# A minibinder against the Hahella abasic site processing protein

Target sequence: MCGRFNATASAEIVAAMESFGFDATGLRKRWFGDMFNIAPTEAVMVAIQEGGKRYLREMRWWLTPHWASEISNKFSMFNARAETLEKSRAFSGPFKYRRGVIPASGFIEWRTEKGVKQPYYLKPASGNCYFAALWDVWLKEEHYLETCAIITTEASDSIRWLHDRMPALLSPDQFDAWIDPATPLSEVRAMLVPRDLSDWEIIPINSSIGAAANKSSDAIQPINTTVRDEKLNQFEQAELF

Starting binder sequence: MSELEQIIIAVKLYKKLKKQGDNLSPEKKRIANTLKEVIKTYIKEWLAENGLPEFTDIIISLVLGE

Structure prediction before any mutation:
């Protein structure tokens, strides 16, 4: 389940999105520093198009449909499965009319091996990655909230050894069609395919990243892999239990 | 509760913001523009789900004062 990511060097991410035509006016200053271990219910940067104009917005990562009477965390509304989202009452409208792009440096997934959960940071060898996203606006009284979900696919063969799902990844040449509500749904649906990540870096990292409150860059530092750190002394001890 | 009730709440907020006109902060002006655009899609979605898609343009015009 794709529930953590990083936006390191966020000023470079914002600059890249501005070069694609997205207006960053109104983004808060924190989006120009490093953002580590971004987790569900937290604010994320979402690129959208409305009225023919492109914007960068800050949205809560837990989609709350406009028709919901209250915010609820009962269901995992921060991910939308590409295989079923068109039949979902919460995601079908956003898929038709309110698509977005979440830029990131990479994402974090856990491999379970011999009863031990080992986190990995997956990132492109260079540049940024871009998650296909859905968004909606939720209102209560005069409270106004923009919310989003990341679309997921099955994992490509390149990372199925690690985890069975991955975010739906877009390339910049897909942005125009993806964010334009007028694009035929058959075209946007065809973009939601697993991407081969053989050219990505897959870095085992410290298990302290598991605590969502841990926003330290230390948590994403590589652990030693020259070794048999794949056996990882800590994990070998857990295995003996 | 009902989807129509939530659309009506959105329309009321949009009209309240629009009534303030040039006195809006830049952020509230942005919110008003976003509300206008998403309300169109909410109406379109609701009408299609209720078997009335052919009324979309006229209902949007009446609701938003186009």
């Amino acid at each position: 389940m794709c529930g953590r990511f990083n936006a390191t060097a966020s000023a470079e991410i914002v600059a890249a999105m501005e070069s694609f035509g997205f207006d960053a006016t109104g983004l808060r200053k924190r989006w120009f520093g490093d953002m580590f271990n971004i987790a569900p219910t937290e604010a994320v940067m979402v690129a959208i198009q409305e009225g023919g104009k492109r914007y960068l917005r800050e949205m809560r990562w837990w989609l709350t449909p406009h028709w919901a009477s209250e915010i609820s965390n009962k269901f995992s509304m921060f991910n939308a499965r590409a295989e079923t989202l068109e039949k979902s009452r919460a995601f079908s409208g956003p898929f038709k009319y309110r698509r977005g792009v979440i830029p990131a440096s990479g994402f974090i997934e856990w491999r379970t091996e011999k009863g031990v959960k080992q986190p990995y940071y997956l990132k492109p060898a260079s540049g940024n990655c871009y998650f296909a996203a859905l968004w909606d606006v939720w209102l209560k009284e005069e409270h106004y909230l923009e919310t989003c979900a990341i679309i997921t696919t099955e994992a490509s063969d390149s990372i199925r050894w690690l985890h069975d799902r991955m975010p739906a990844l877009l390339s910049p040449d897909q942005f125009d069609a993806w964010i334009d509500p007028a694009t035929p749904l058959s075209e946007v649906r065809a973009m939601l395919v697993p991407r081969d990540l053989s050219d990505w870096e897959i870095i085992p990292i410290n298990s302290s990243i598991g605590a969502a409150a841990n926003k330290s860059s230390d948590a994403i530092q590589p652990i030693n892999t020259t070794v048999r750190d794949e056996k990882l002394n800590q994990f070998e001890q857990a295995e003996l239990f | 509760m009902s989807e129509l009730e939530q659309i009506i709440i959105a329309v009321k907020l949009y009209k309240k913001l629009k009534k303030q006109g040039d006195n809006l902060s830049p952020e509230k002006k942005r919110i008003a523009n976003t509300l206008k655009e998403v309300i169109k899609t909410y109406i379109k979605e609701w009408l299609a789900e209720n078997g009335l898609p052919e009324f979309t343009d006229i209902i949007i015009s009446l609701v938003l004062g186009e």

All structures and outcomes here are model predictions, and none has been tested experimentally.

## The start of helix 1 and the early turns of helix 2

The first variant changes binder glutamate 3 to lysine, and its predicted binding is improved. Near the start of helix 1, Glu3 hydrogen bonds to target His66 and rests against target Trp67. Lysine gives up the hydrogen bond but stays on the tryptophan, whose electron-rich ring may suit a positive side chain better. This variant becomes the parent sequence.

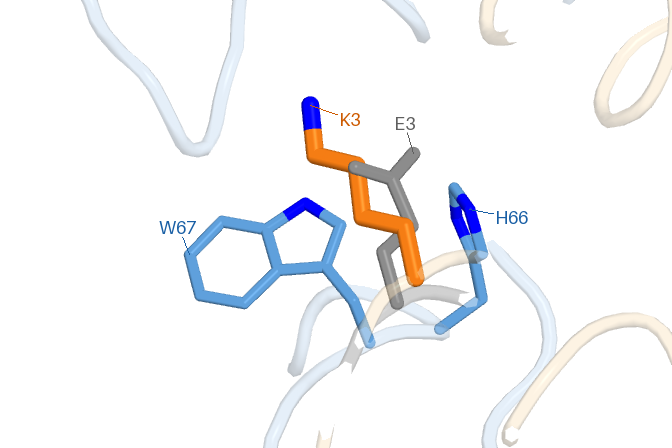
Binder glutamate 3 to lysine beside target His66 and Trp67, with the old side chain gray, the new one orange and target residues blue. Dashes in these pictures mark polar contacts in a single prediction; the text follows the consensus of the predictions, so the two can differ.

In simulations of the complex, changing asparagine 33 to serine gives about the same binding as the parent sequence. This helix 2 asparagine only grazes target Glu50, and serine finds no lasting partner, so there seems little to lose. Asn33 stays.

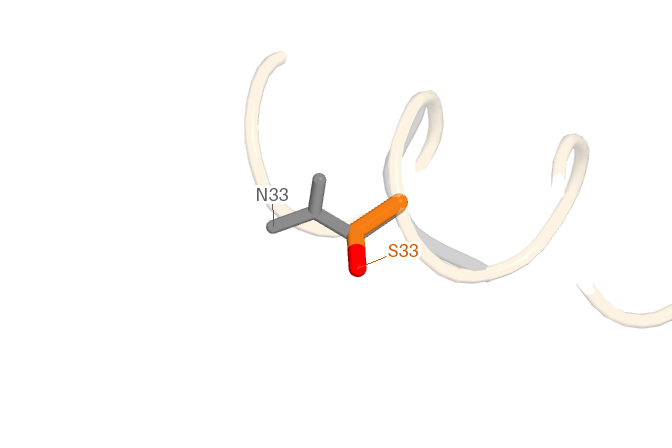
Binder asparagine 33 to serine, with no target residue near enough to draw.

Changing isoleucine 31 to leucine is predicted to reduce affinity sharply. Both isomers lie against target Tyr144, but binder Leu35 now loses that ring and binder Leu13 loses target Leu139. The different branching may unsettle the surrounding hydrophobic packing, and Ile31 is retained.

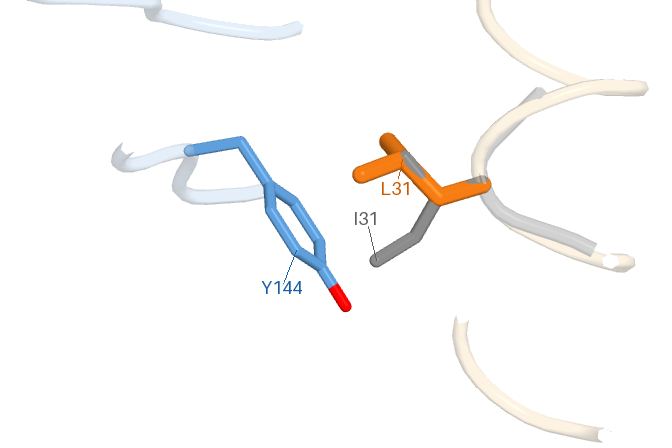
Binder isoleucine 31 to leucine beside target Tyr144.

## Helix 2 along target Glu50, Tyr97 and Arg98

Given the replacement of glutamate 45 with arginine, the model expects greatly diminished binding. Glu45 lies against target Tyr97 and forms a salt bridge with target Arg98. The variant yields no reliable bound structure, but trading that ion pair for two neighboring positive charges is a plausible cause. Glu45 stays.

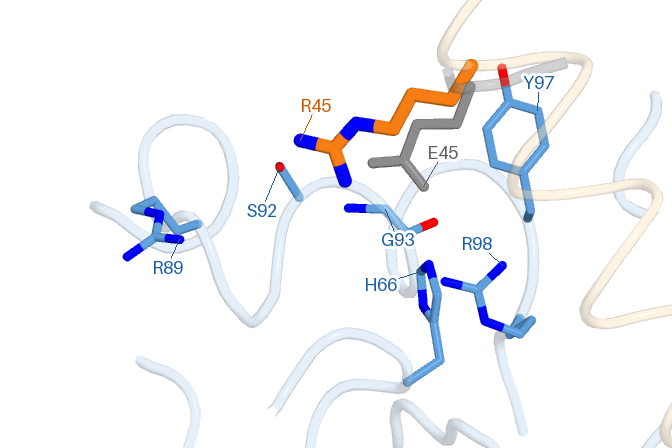
Binder glutamate 45 to arginine, overlaid on the parent pose, near target residues including Arg89, Tyr97 and Arg98.

With glutamate 37 changed to alanine, predicted binding stays about where it was. The glutamate touches target Glu50 and Gly51, while alanine reaches only Glu50. Removing an acid from beside another acid apparently achieves little by itself, and the replacement is not kept.

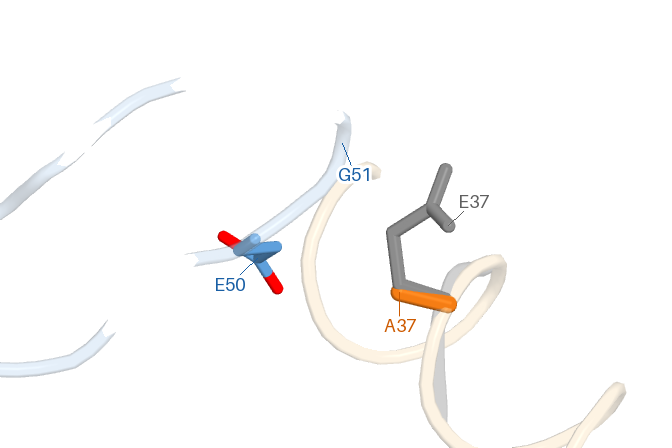
Binder glutamate 37 to alanine beside target Glu50 and Gly51.

Changing glutamate 45 to histidine is expected to make the binder much less potent than the parent sequence. Again the model cannot place the binder with confidence, and the variant is dropped. Histidine is mostly neutral, which suggests that losing the acid opposite target Arg98 is costly even without a charge reversal.

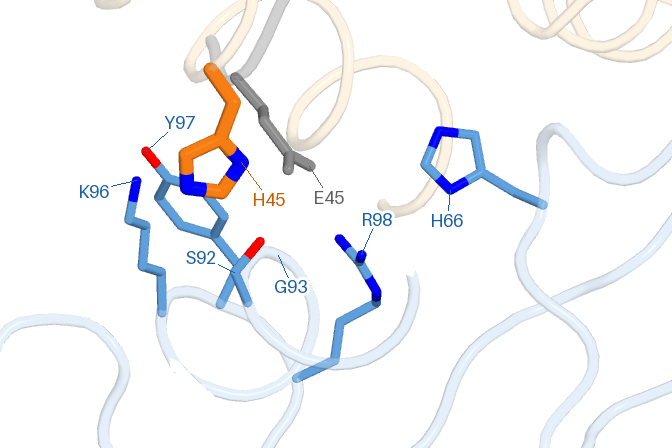
Binder glutamate 45 to histidine, overlaid on the parent pose, near target residues including Lys96, Tyr97 and Arg98.

The next variant combines leucine 35 to valine with threonine 41 to tryptophan, and its modelled binding is severely impaired. Val35 still touches target Tyr144. Trp41 keeps the threonine's contact with target Tyr97 and spreads onto Arg98 and Trp135, but loses the hydrogen bond to Arg98.

Elsewhere, binder Gln6 gains a hydrogen bond to target His66, while binder Lys3, Val38 and Tyr42 lose packing against target Trp67, Trp135 and Arg98, respectively. The large ring may crowd its neighbors, or the shorter valine may fit poorly. The two effects cannot be separated, and neither replacement is kept.

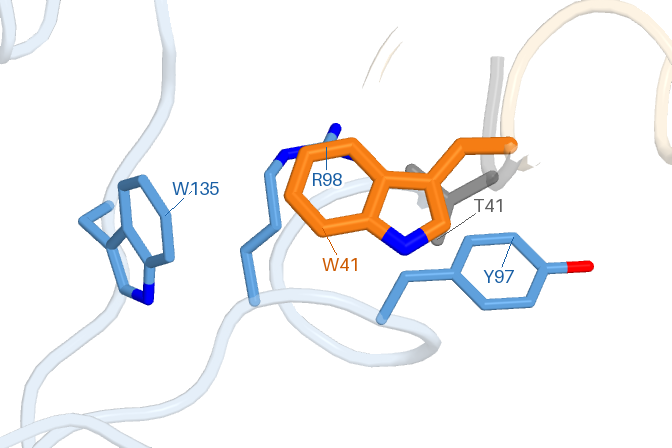
Binder threonine 41 to tryptophan among target Tyr97, Arg98 and Trp135.

## Around target Arg57, His66 and Leu139

In simulation, the arginine 30 to glutamine variant binds about as favorably as the parent sequence. Arg30 forms a salt bridge with target Glu146 but also presses against the like-charged target Arg57. Glutamine forfeits the bridge and hydrogen bonds to Arg57, while binder Leu13 slips off target Leu139. The gains and losses may cancel, and Arg30 stays.

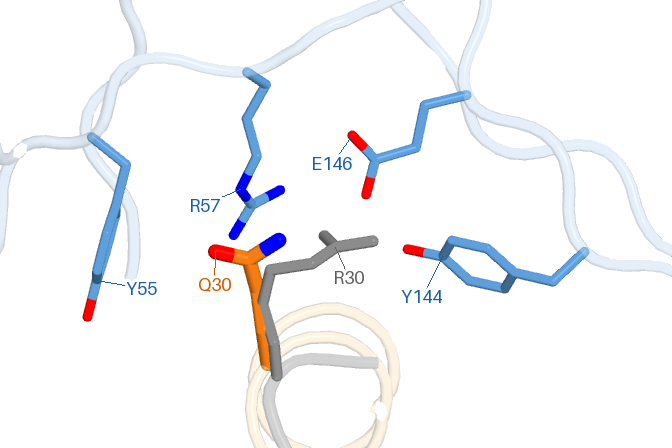
Binder arginine 30 to glutamine near target Tyr55, Arg57, Tyr144 and Glu146.

Changing glutamine 6 to arginine together with tyrosine 42 to glutamine is predicted to cut affinity steeply. Arg6 preserves the glutamine's contacts with target His66, Trp67 and the Leu139 backbone, and adds backbone hydrogen bonds to target Ala68 and Ser69. Gln42 still touches His66 but loses the tyrosine's packing against target Arg98 and its hydrogen bonds to target Asp136 and the Val137 backbone. Losing the tyrosine is the likelier cause, though neither replacement is tried alone. Both are dropped.

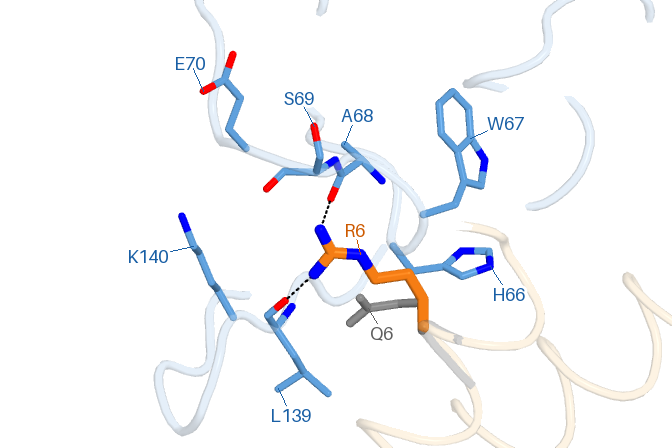
Binder glutamine 6 to arginine near target residues including His66, Trp67, Ala68, Ser69 and Leu139.

For leucine 13 to methionine, the model expects essentially unaltered binding. Either side chain rests on target Leu139 from helix 1, so one flexible hydrophobic group seems to serve as well as the other. Leu13 remains.

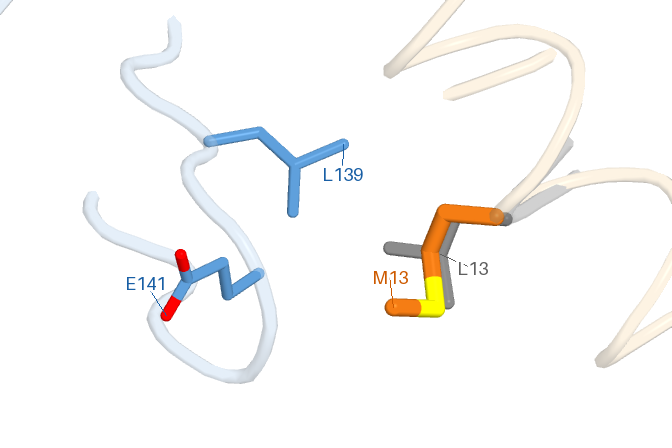
Binder leucine 13 to methionine beside target Leu139 and Glu141.

When leucine 35 is changed to isoleucine, predicted binding gets worse. Isoleucine holds on to target Tyr144 and also reaches target Leu139, so the contacts do not explain the decline. Like the valine tried earlier, it branches close to the backbone, which may suit this helical position poorly. Leu35 is retained.

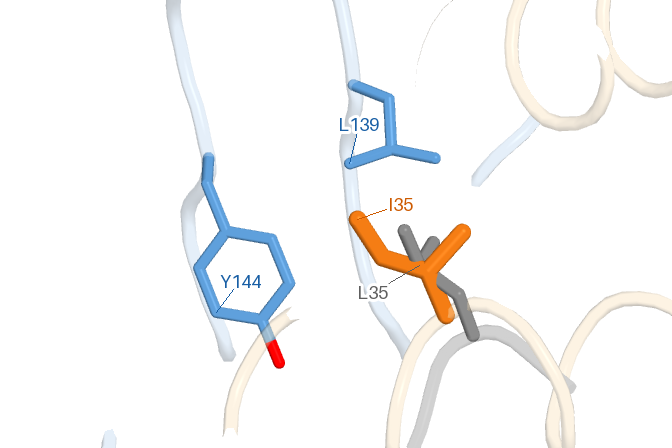
Binder leucine 35 to isoleucine beside target Leu139 and Tyr144.

Pairing arginine 30 to histidine with glutamate 45 to valine is expected to leave the binder far less potent. His30 touches target Tyr55 and hydrogen bonds to target Arg57, without the bridge to Glu146. Val45 stays on target Tyr97 but cannot form a salt bridge with Arg98.

The binder shifts, with its Glu27 pairing with target Arg57 and its Asn33 hydrogen bonding to target Tyr55. Binder Thr34 loses its hydrogen bonds to target Glu50 and Arg57, and binder Lys3 leaves target Trp67. The earlier results at position 45 make valine the main suspect, although histidine may contribute. The variant is set aside.

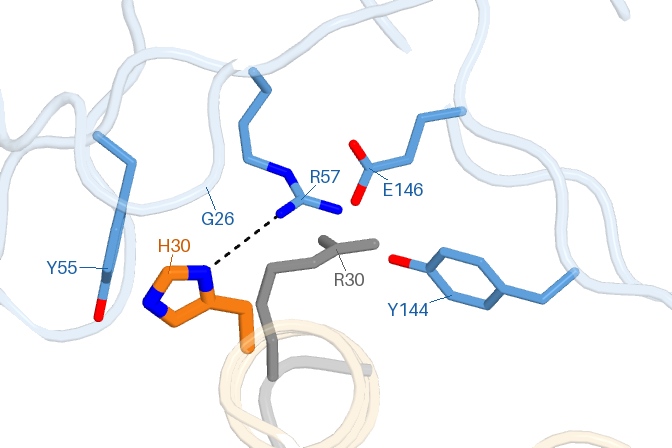
Binder arginine 30 to histidine near target residues including Tyr55, Arg57 and Glu146.

## The exposed flank of helix 2 and the helix 1 face

Predicted binding improves on changing glutamate 37 to phenylalanine. The ring keeps the contact with target Glu50 and exchanges Gly51 for Trp135 and Pro181, while binder Glu45 gains a contact with target Gly93. Since alanine also removes the charge without benefit, the gain probably comes from covering these nonpolar target rings. This variant becomes the parent sequence.

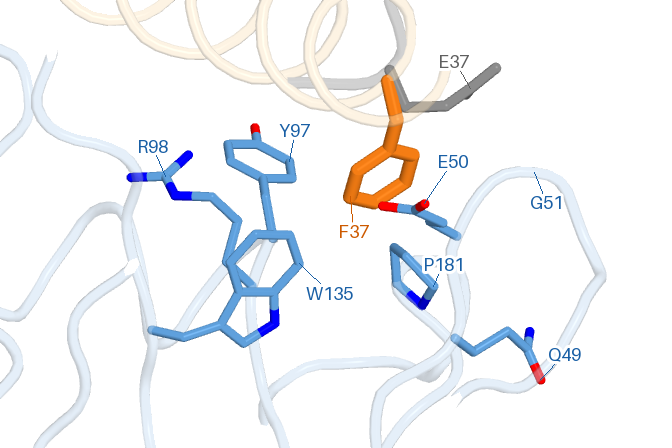
Binder glutamate 37 to phenylalanine among target residues including Glu50, Gly51, Trp135 and Pro181.

Modelled in the complex, the isoleucine 9 to glutamate variant binds about as well as the parent sequence. Isoleucine lies against target Leu139, whereas glutamate touches target Lys140 and hydrogen bonds to the Glu141 backbone. Polar contacts appear to make up for the hydrophobic one, and Ile9 stays.

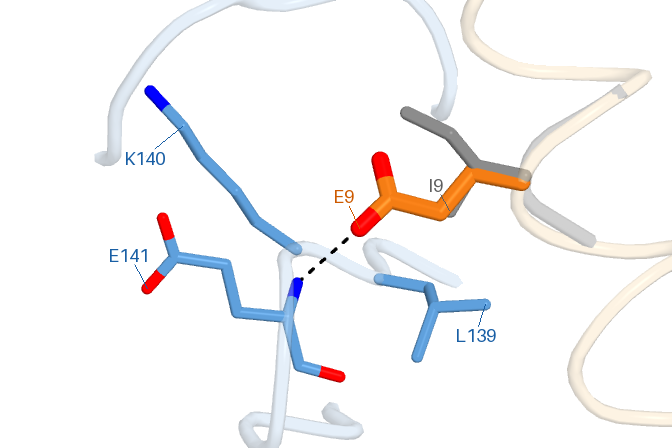
Binder isoleucine 9 to glutamate beside target Leu139, Lys140 and Glu141.

Incorporating glutamine 6 to alanine along with alanine 48 to glutamate is predicted to boost affinity. Ala6 still meets target His66 and Trp67, and binder Met1 now settles on Trp67 too. Late in helix 2, Ala48 has no steady partner, but Glu48 forms a salt bridge with target Lys96 and both packs against and hydrogen bonds to target Tyr97. The acid is a natural match for this basic patch, though the credit cannot be divided. Both replacements enter the parent sequence.

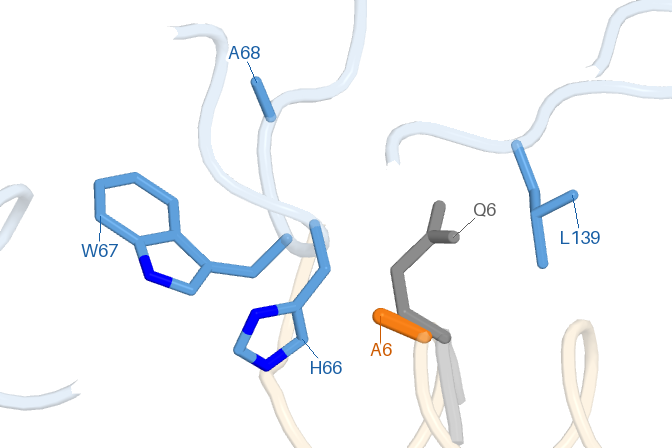
Binder glutamine 6 to alanine near target His66, Trp67, Ala68 and Leu139.

Given threonine 41 to tyrosine, the model expects little change in binding. Tyrosine stays on target Tyr97 and reaches Pro181, but the hydrogen bond to target Arg98 goes, as does binder Glu48's packing against Tyr97. An aromatic ring can evidently fit here, so bulk alone may not explain the earlier tryptophan-containing variant. Thr41 remains.

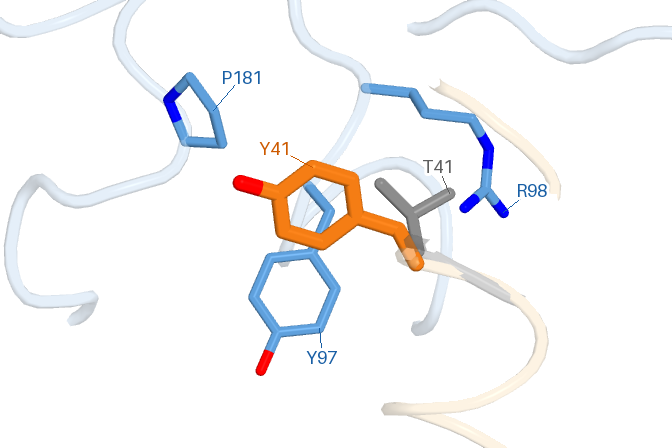
Binder threonine 41 to tyrosine near target Tyr97, Arg98 and Pro181.

With asparagine 33 changed to aspartate, predicted binding holds roughly level. Both side chains merely brush target Glu50, probably too lightly for the added charge to matter. Asn33 is kept.

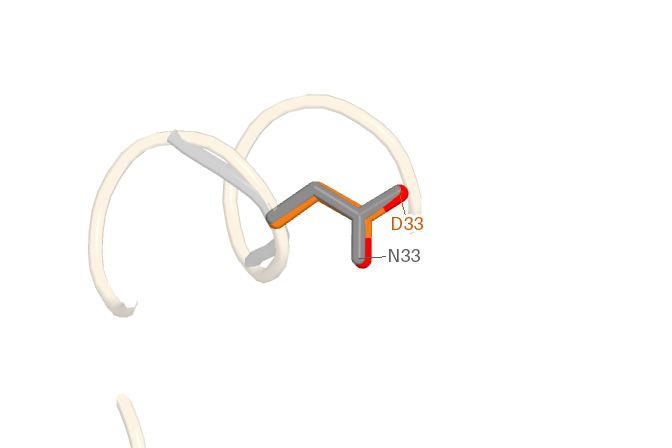
Binder asparagine 33 to aspartate, with no target residue close enough to show.

## What the predictions favor across the interface

The best design carries glutamate 3 to lysine, glutamine 6 to alanine, glutamate 37 to phenylalanine and alanine 48 to glutamate. It is predicted to bind far better than the starting binder, with a confidently modelled interface.

Final binder sequence: MSKLEAIIIAVKLYKKLKKQGDNLSPEKKRIANTLKFVIKTYIKEWLEENGLPEFTDIIISLVLGE

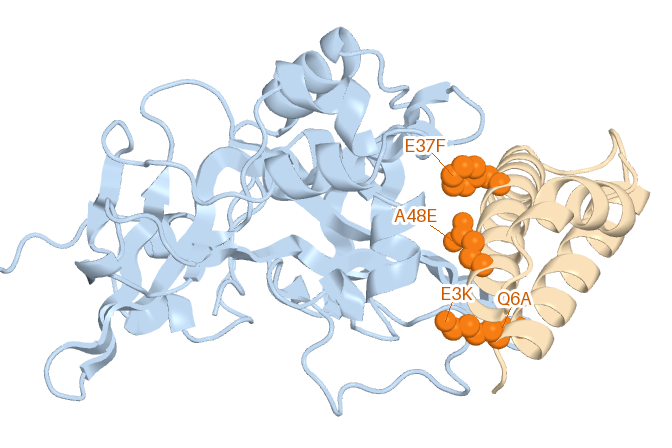
The final complex, with the target pale blue, the binder pale orange and side chains that differ from the start as orange spheres.

Helix 2 carries most of the modelled interface. The predictions favor acids facing the target's Lys96, Tyr97 and Arg98 patch, above all at binder position 45, with Glu48 supported as part of a pair. They also favor an aromatic ring at 37 against target Trp135 and Pro181, Ile31 and Leu35 against target Tyr144, and probably Tyr42 for its packing and hydrogen bonds. Binder Thr34 and Val38 sit against Trp135 but are never varied. On helix 1, lysine is preferred to glutamate at 3 beside target Trp67, and alanine suffices at 6.

Binder positions 9, 13, 30, 33 and 41 each tolerate at least one alternative without predicted gain. The replacements to avoid are those that remove the acid at 45, change the branching at 31 or 35, or give up Tyr42's network in exchange for contacts elsewhere.